User: An arginine on a helix of YybR, a putative bacterial HTH-type transcriptional regulator, meets both chains of this antibody Fv in the modelled complex. What surrounds it?

Target: MKPTNAIQAQPTIFCPVNTTLDIIGGKWKALIIYHLINGTQRFNSLQRSMAGITQRMLTLQLRELEADGLIHREVYPVIPPKVEYSLTAFGRTLLPVIYAMHAWGVAYREECERIQSTKTHE

Starting binder: VH: QITLKESGPTLVKPTQTLTLTCTFSGFSLNNGFENISWIRQPPGKALEWLALIFYGDGTHNNPSLKSRLTVTKDTSKNQVVLTMTNMDPVDTATYYCARGVRFYNYDYWGQGTLVTVSS VL: DIQMTQSPSSLSTSVGDRVTITCRASQGIFKFLAWYQQKPGKAPKLLIYEASNLQSGVASRFSGSGSGTDFTFTISSLQPEDVATYFCQQTLELPTTFGQGTKLEIK

A model of the two together, with the target as the first chain:
């Protein structure tokens, strides 16, 4: 029996960036949140917005986001069944984070274009 | 020099359709974090958000007025158009268009246009 | 819809006084609250966004605080040009909603 508690306490004590990555890390979750900024979306609409995501991967990502309380899944009792996804009130608190990620991505792309332009004059 | 300016009729009769145009300059709608919203203020009363439009096809209308409102844009003219059907005297208000940034924070507003609905 | 309730509805005070206005949301909105100033016949002016961030070009005597459901707007030392109506707005979700306003006057 041994000091496994000390090991477990260290990873969870303090790193808020790690908390954020645990929740929205990876390629797809932040993009799903981005595409839900502007309202409710159906599964196929989200899939079309994100080139290269498989149906299985999108299903998994949506289930994890729902389990974390960030999105809401609504099923309407119509024929055929209508399923929609939206951000919860808590999920919308991530929007400033998504905004910062987008802004930095724009700045990075501009810097890469400047570097490439400089190389063409060698 | 970000500006927005509302234009359209100042007097309409009950049941008529109101069409207002917001002409803007100094920015463009090129991401999902910015929008142009229509917001009205009845005399002496609180502001009421009516609708917004953002980049692409996305619009949202206030559910309390949903079937009466249409928002469109003409990017070649930097214009956003609000159409509101079946006007009633209770719709008398100053109508504003405003730029939303970081979603619904309105940092630039038009001067507003008073629309009076009366016989 | 999230309802926003302001207190007081009107306030009369002296130049140089500290002014405090409160805003309550009908449900938790985290820090997604904005404050505006509106003078008669003019469009609103954004002063504070996300509860406590001062908008660019706004005087430092204006400040905001709070989170959840209870928010406070403060003018540290009232100036003659601050006579206006002040109101809050929840910016968490659509429809975005506004408080009824607090009319501020000088004695």
């Amino acid at each position: 029996m041994k000091p496994t508690n000390a090991i477990q306490a260290q990873p969870t004590i303090f790193c808020p960036v790690n908390t954020t990555l645990d929740i929205i890390g990876g390629k797809w979750k932040a993009l799903i949140i981005y595409h839900l900024i502007n309202g409710t979306q159906r599964f196929n609409s989200l899939q079309r917005s994100m080139a290269g995501i498989t149906q299985r991967m999108l299903t998994l990502q949506l289930r994890e986001l729902e389990a974390d309380g960030l999105i809401h899944r609504e099923v309407y009792p119509v024929i055929p069944p209508k399923v929609e996804y939206s951000l919860t009130a808590f999920g919308r608190t991530l929007l400033p984070v998504i905004y910062a990620m987008h802004a930095w991505g724009v700045a990075y792309r501009e810097e890469c274009e400047r570097i490439q332009s400089t190389k063409t004059h060698e | 020099q970000i500006t927005l300016k509302e234009s359209g009729p100042t007097l309409v009769k009950p049941t008529q359709t109101l069409t207002l145009t917001c002409t803007f300059s100094g920015f463009s709608l090129n991401n999902g974090f910015e929008n142009i919203s229509w917001i009205r203020q009845p005399p002496g009363k609180a502001l009421e958000w009516l609708a917004l439009i953002f980049y692409g096809d996305g619009t949202h209308n206030n559910p309390s007025l949903k079937s009466r409102l249409t928002v469109t844009k003409d990017t070649s003219k930097n214009q956003v158009v609000l159409t509101m059907t079946n006007m009633d005297p209770v719709d008398t208000a100053t109508y504003y268009c405003a730029r939303g940034v970081r979603f619904y924070n309105y940092d630039y507003w038009g001067q507003g246009t008073l629309v009076t609905v009366s016989s | 819809d999230i309802q926003m309730t302001q207190s007081p509805s009107s306030l009369s005070t002296s130049v140089g006084d500290r002014v405090t206005i409160t805003c309550r949301a009908s449900q938790g909105i985290f820090k997604f609250l904005a404050w505006y100033q509106q003078k008669p016949g003019k469009a609103p002016k954004l002063l504070i966004y996300e509860a406590s961030n001062l908008q660019s070009g706004v005087a430092s005597r204006f400040s905001g605080s709070g989170s959840g459901t209870d928010f406070t707007f403060t003018i540290s030392s009232l100036q003659p040009e601050d006579v206006a109506t002040y109101f809050c707005q929840q910016t968490l979700e659509l429809p975005t909603t506004f408080g009824q306003g607090t009319k501020l006057e000088i004695k």

Model: That is target Arg92. Nearby lie a largely hydrophobic helical surface, including Tyr34, Ile37, Leu95 and Tyr99, and a loop from Asn38 to Thr40. Binder residues are marked heavy or light, and numbering is sequential along each chain. Structures and outcomes alike are computed predictions, with no laboratory measurement behind them.

User: With the start as the baseline, does changing heavy arginine 102 to asparagine and light phenylalanine 32 to leucine strengthen or weaken the complex?

Model: Weakens it, by prediction. In the baseline, heavy Arg102 in CDR-H3 rests against target Tyr99, and light Phe32 in CDR-L1 covers target Arg92, Thr93 and Pro96. Smaller side chains may cover less, but the variant has no reliable pose and neither substitution is isolated.

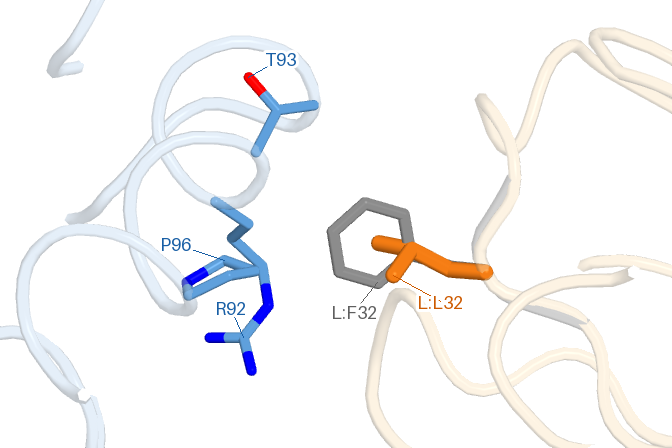
Light phenylalanine 32 to leucine, overlaid on the earlier pose, with the old side chain gray, the new one orange, and target Arg92, Thr93 and Pro96 blue. Only one of the repeated predictions is pictured each time, with dashes for its possible hydrogen bonds; some don't hold up in repeat predictions, and the text doesn't count them.

User: Is the interaction likely to be reinforced by light phenylalanine 30 to asparagine with light glutamate 93 to tryptophan?

Model: No, likely undermined, according to the model. Light Phe30 in CDR-L1 lies against target Phe90 and Thr93, while light Glu93 in CDR-L3 only grazes target Arg92. Losing the first ring or adding the bulky tryptophan could be responsible, though the new geometry is uncertain.

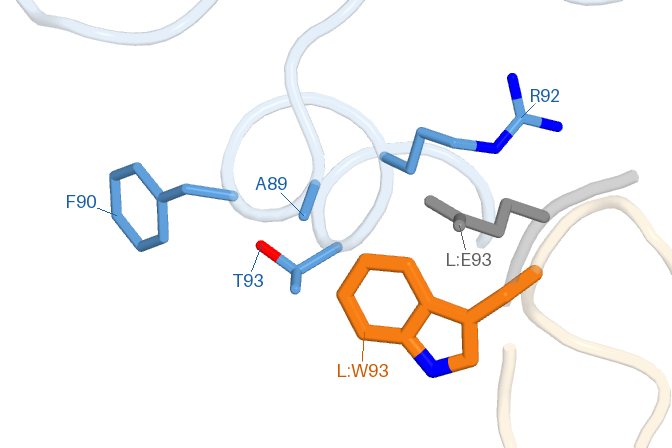
Light glutamate 93 to tryptophan, with target Ala89, Phe90, Arg92 and Thr93.

User: What's the likely effect of heavy tyrosine 104 to phenylalanine with light leucine 92 to phenylalanine?

Model: A predicted loss in binding. Both original residues touch target Arg92 and hydrogen-bond to it, light Leu92 through its backbone. Phenylalanine lacks the hydroxyl of heavy Tyr104 and may crowd the light-chain position, but no dependable pose settles the cause.

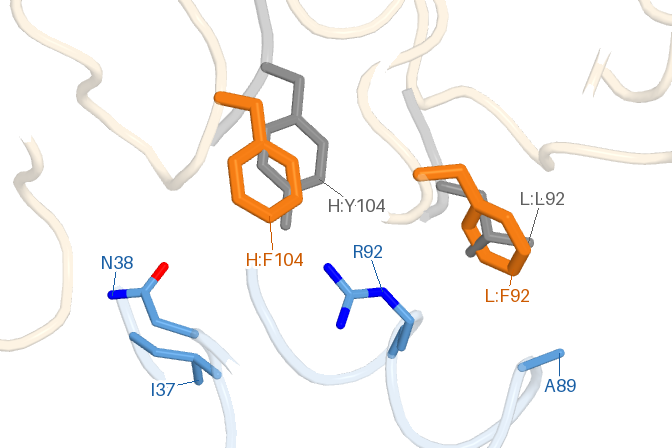
Light leucine 92 to phenylalanine and heavy tyrosine 104 to phenylalanine, with target Ile37, Asn38, Ala89 and Arg92.

User: Could you estimate whether heavy phenylalanine 33 to arginine with light leucine 92 to tyrosine strengthens, weakens or preserves binding?

Model: Weakens it greatly, by this computed estimate. Heavy Phe33 in CDR-H1 nestles among target Tyr34, Ile37, Ile98, Tyr99 and His102. Burying a charge there is plausibly costly, although light Tyr92 may also fit poorly beside target Arg92. The variant cannot be placed with confidence.

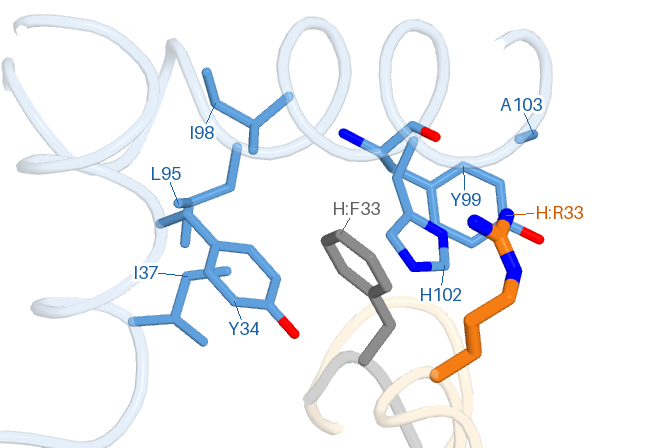
Heavy phenylalanine 33 to arginine, overlaid on the earlier pose, with target Tyr34, Ile37, Ile98, Tyr99 and His102.

User: Rate heavy histidine 60 to arginine with light phenylalanine 30 to tyrosine.

Model: Beneficial, the prediction says, so both enter the baseline. Heavy Arg60 in CDR-H2 keeps histidine's hydrogen bond to the target Asn38 backbone and adds one to target Thr40. Light Tyr30 retains target Phe90 and Thr93 and also reaches Ala89. Either the longer hydrogen-bond donor or the extended aromatic side chain could supply the gain.

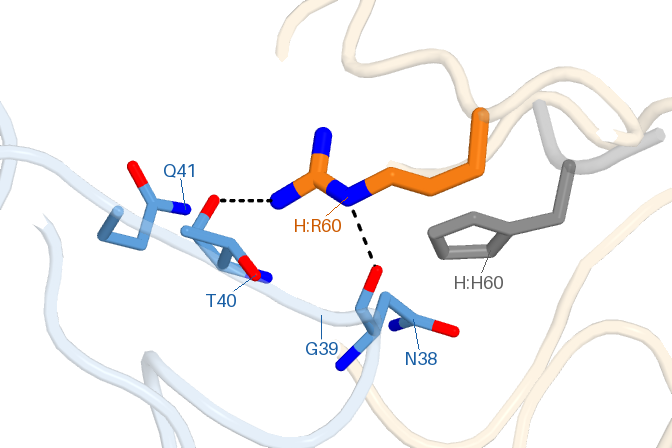
Heavy histidine 60 to arginine, with target Asn38, Gly39, Thr40 and Gln41.

User: Does heavy phenylalanine 54 to histidine with light tyrosine 30 to leucine tend to improve or spoil binding?

Model: It tends to spoil predicted binding. Heavy His54 in CDR-H2 still touches target Asn38, but light Leu30 keeps only target Ala89, giving up Phe90 and Thr93. Contacts elsewhere are both gained and lost. The missing light-chain ring is a reasonable suspect, though this trial does not isolate it.

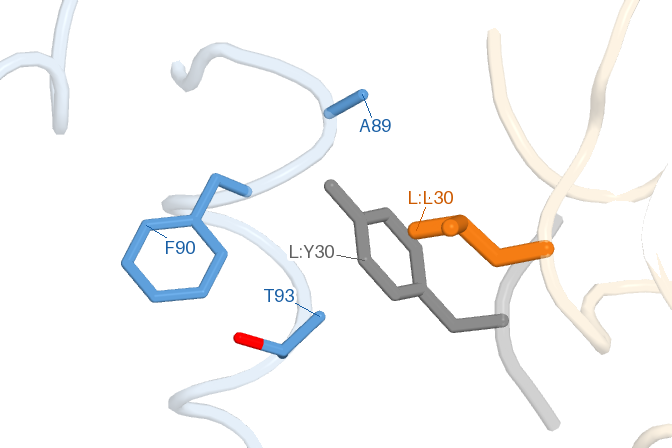
Light tyrosine 30 to leucine, with target Ala89, Phe90 and Thr93.

User: Does heavy phenylalanine 54 to threonine strengthen or weaken the complex?

Model: Does neither appreciably in the model, so the baseline keeps heavy Phe54. Threonine touches target Asn38 too, suggesting that this contact does not require a ring.

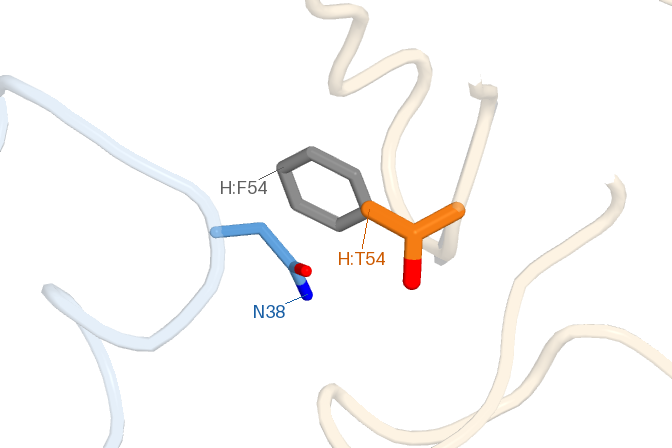
Heavy phenylalanine 54 to threonine, with target Asn38.

User: Is the interaction likely to be reinforced by light leucine 92 to glutamine?

Model: No, it is predicted to stay much as it is, and leucine remains. Light Gln92 preserves the backbone hydrogen bond to target Arg92 but loses the packing. Other contacts shift, and gains such as a hydrogen bond from heavy Asn35 to target Asn38 may offset the losses.

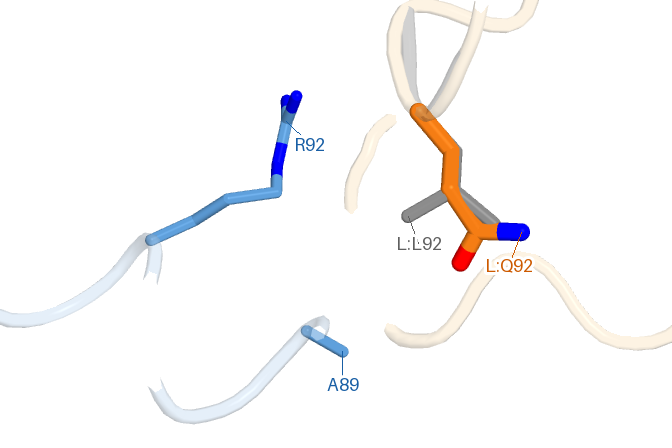
Light leucine 92 to glutamine, the old binder overlaid on the new pose, with target Ala89 and Arg92.

User: What's the likely effect of light phenylalanine 32 to arginine?

Model: A loss in binding is expected. The ring covering target Arg92, Thr93 and Pro96 gives way to a flexible, positive side chain. Poorer packing or repulsion from target Arg92 would make sense, but there is no trustworthy pose to show either.

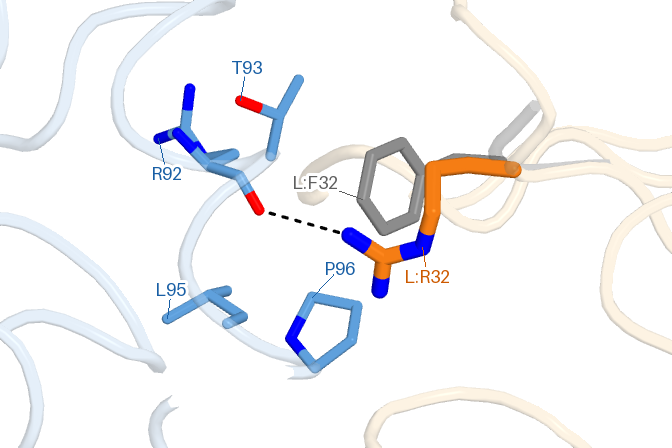
Light phenylalanine 32 to arginine, with target Arg92, Thr93, Leu95 and Pro96.

User: What is your best estimate for heavy glycine 32 to phenylalanine with light tyrosine 30 to asparagine?

Model: Much weaker binding, as modelled. The backbone of heavy Gly32 in CDR-H1 hydrogen-bonds to target Tyr34 and Asn38, and a rigid ring might disturb that. Light Asn30 also lacks the aromatic surface that meets target Phe90. The variant's placement is uncertain, and the two effects cannot be separated.

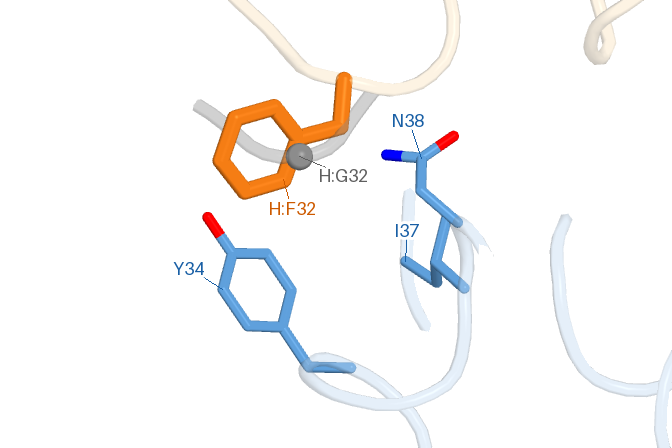
Heavy glycine 32 to phenylalanine, with target Tyr34, Ile37 and Asn38.

User: Rate heavy arginine 102 to leucine with heavy phenylalanine 103 to proline.

Model: Beneficial by prediction, and both join the baseline. Heavy Leu102 keeps the contact with target Tyr99, while heavy Pro103 keeps target Ile37 but loses Leu95. Light Phe32 also loses target Pro96, so the contacts do not explain the gain. Leucine may suit the nonpolar surroundings, or proline may stiffen CDR-H3.

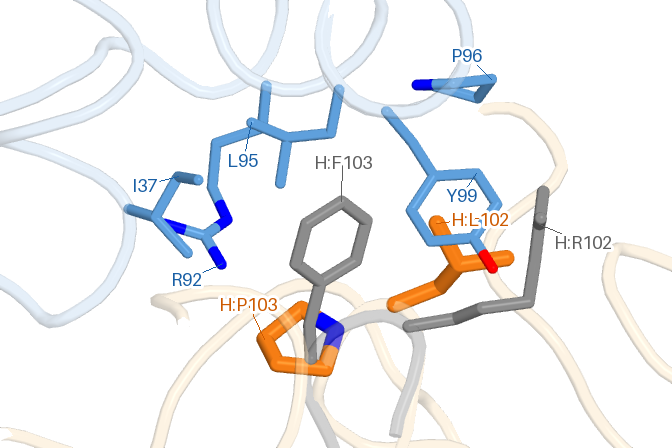
Heavy phenylalanine 103 to proline and heavy arginine 102 to leucine, with target Ile37, Leu95, Pro96 and Tyr99.

User: Does heavy glycine 32 to leucine tend to improve or spoil binding?

Model: It tends to improve computed binding and is carried forward. Heavy Leu32 preserves the backbone hydrogen bonds to target Tyr34 and Asn38, and its side chain now lies against target Tyr34 and His35. It probably fills space that glycine leaves empty. The earlier phenylalanine here may fit less well, or may be masked by its partner substitution.

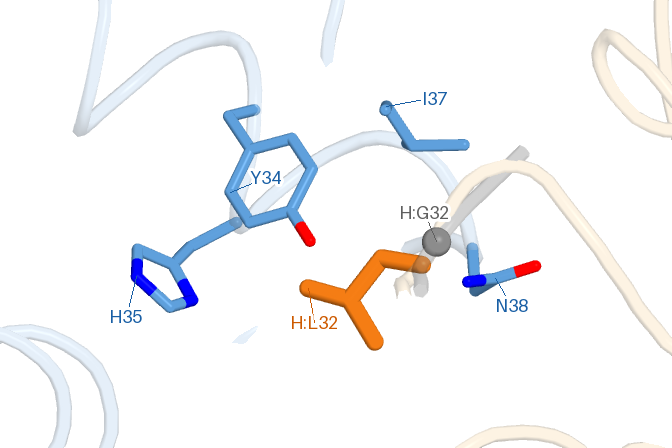
Heavy glycine 32 to leucine, with target Tyr34, His35, Ile37 and Asn38.

User: On this baseline, does light leucine 92 to glutamine strengthen or weaken the complex?

Model: Weakens it sharply, in the prediction. Light Leu92 now sits against both target Ala89 and Arg92, and glutamine retains only the backbone hydrogen bond to the latter. Unlike in the earlier, neutral trial, no new contacts appear elsewhere, which may be why the same substitution costs more here.

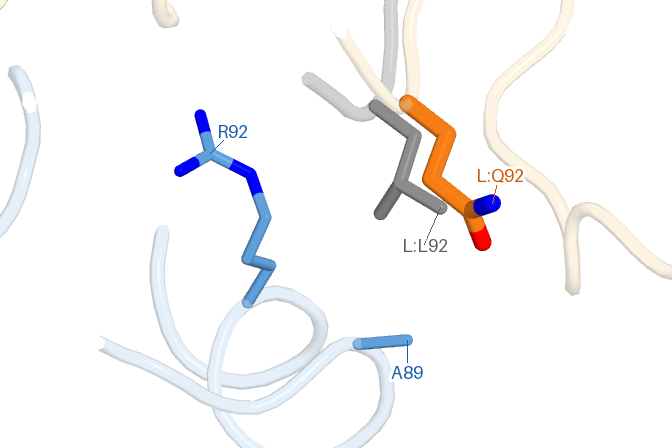
Light leucine 92 to glutamine, with target Ala89 and Arg92.

User: Is the interaction likely to be reinforced by heavy phenylalanine 33 to asparagine with heavy leucine 102 to glutamate?

Model: No, it is expected to be severely undermined. Heavy Phe33 occupies the patch around target Ile37 and Ile98, and heavy Leu102 now meets target Leu95 and Tyr99. Polar replacements would probably shed water there for little return, though no reliable pose emerges and their shares are unknown.

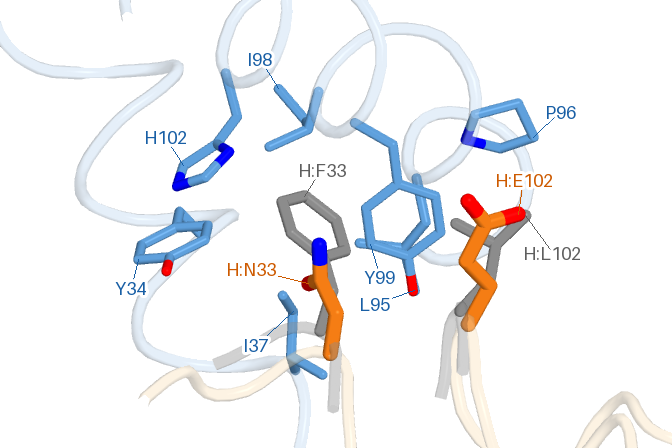
Heavy phenylalanine 33 to asparagine and heavy leucine 102 to glutamate, with target Tyr34, Ile37, Leu95, Ile98 and Tyr99.

User: What's the likely effect of heavy arginine 60 to histidine with heavy proline 103 to phenylalanine?

Model: A large predicted loss in binding. Heavy His60 still bonds to the target Asn38 backbone, heavy Phe103 adds target Leu95 to its contact with Ile37, and heavy Tyr104 regains a hydrogen bond to target Arg92. These contacts do not account for the loss, and the trial cannot tell which reversal matters.

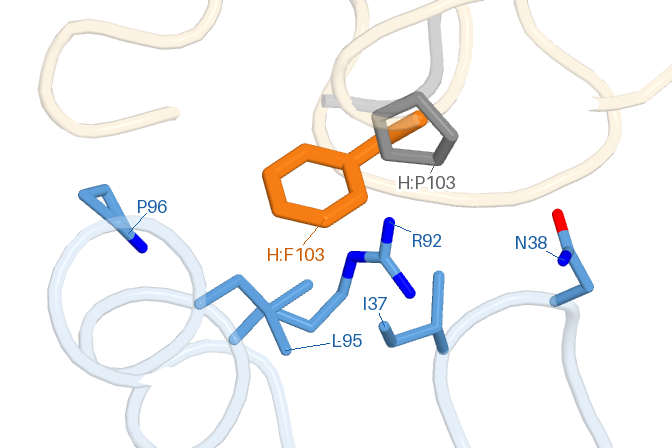
Heavy proline 103 to phenylalanine, with target Ile37, Asn38, Arg92, Leu95 and Pro96.

User: Which design ranks highest overall?

Model: The baseline carrying heavy Leu32, Arg60, Leu102 and Pro103 with light Tyr30. Its predicted binding is far better than the start's, with moderate confidence in the modelled interface.

Final binder: VH: QITLKESGPTLVKPTQTLTLTCTFSGFSLNNLFENISWIRQPPGKALEWLALIFYGDGTRNNPSLKSRLTVTKDTSKNQVVLTMTNMDPVDTATYYCARGVLPYNYDYWGQGTLVTVSS VL: DIQMTQSPSSLSTSVGDRVTITCRASQGIYKFLAWYQQKPGKAPKLLIYEASNLQSGVASRFSGSGSGTDFTFTISSLQPEDVATYFCQQTLELPTTFGQGTKLEIK

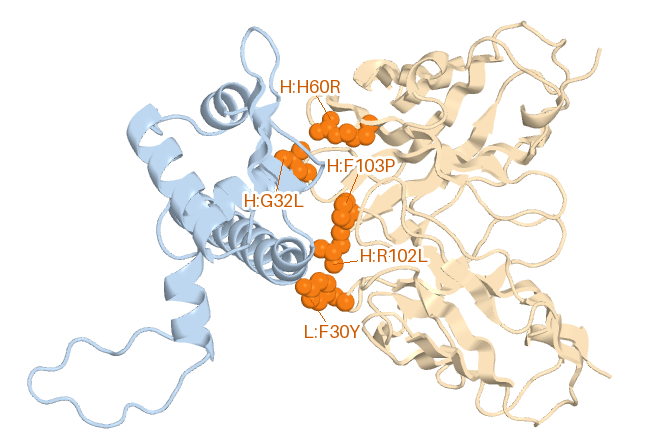
The whole final complex, with the target pale blue, the binder pale orange and side chains that differ from the start as orange spheres.

User: What does this target want from a binder?

Model: The predictions favor hydrophobic coverage of its helices: aromatic heavy Phe33 among target Tyr34, Ile37, Ile98, Tyr99 and His102, heavy Leu32 against target Tyr34 and His35, and heavy Leu102 against target Leu95 and Tyr99. From target Ala89 to Thr93, they favor rings at light positions 30 and 32 and leucine at light 92.

Target Asn38 takes hydrogen bonds from the heavy Leu32 backbone and from heavy Arg60, while neighbouring heavy position 54 tolerates threonine. Heavy Arg60 and the compact heavy Pro103 beside target Ile37 are favored, though only on evidence from paired substitutions.

The predictions discourage polar or charged replacements for heavy Phe33, glutamate at heavy 102 and loss of either light-chain ring, with only arginine at light 32 isolated among these. They also warn against assuming that extra contacts help, or that a substitution neutral on one baseline, such as glutamine at light 92, stays neutral on another.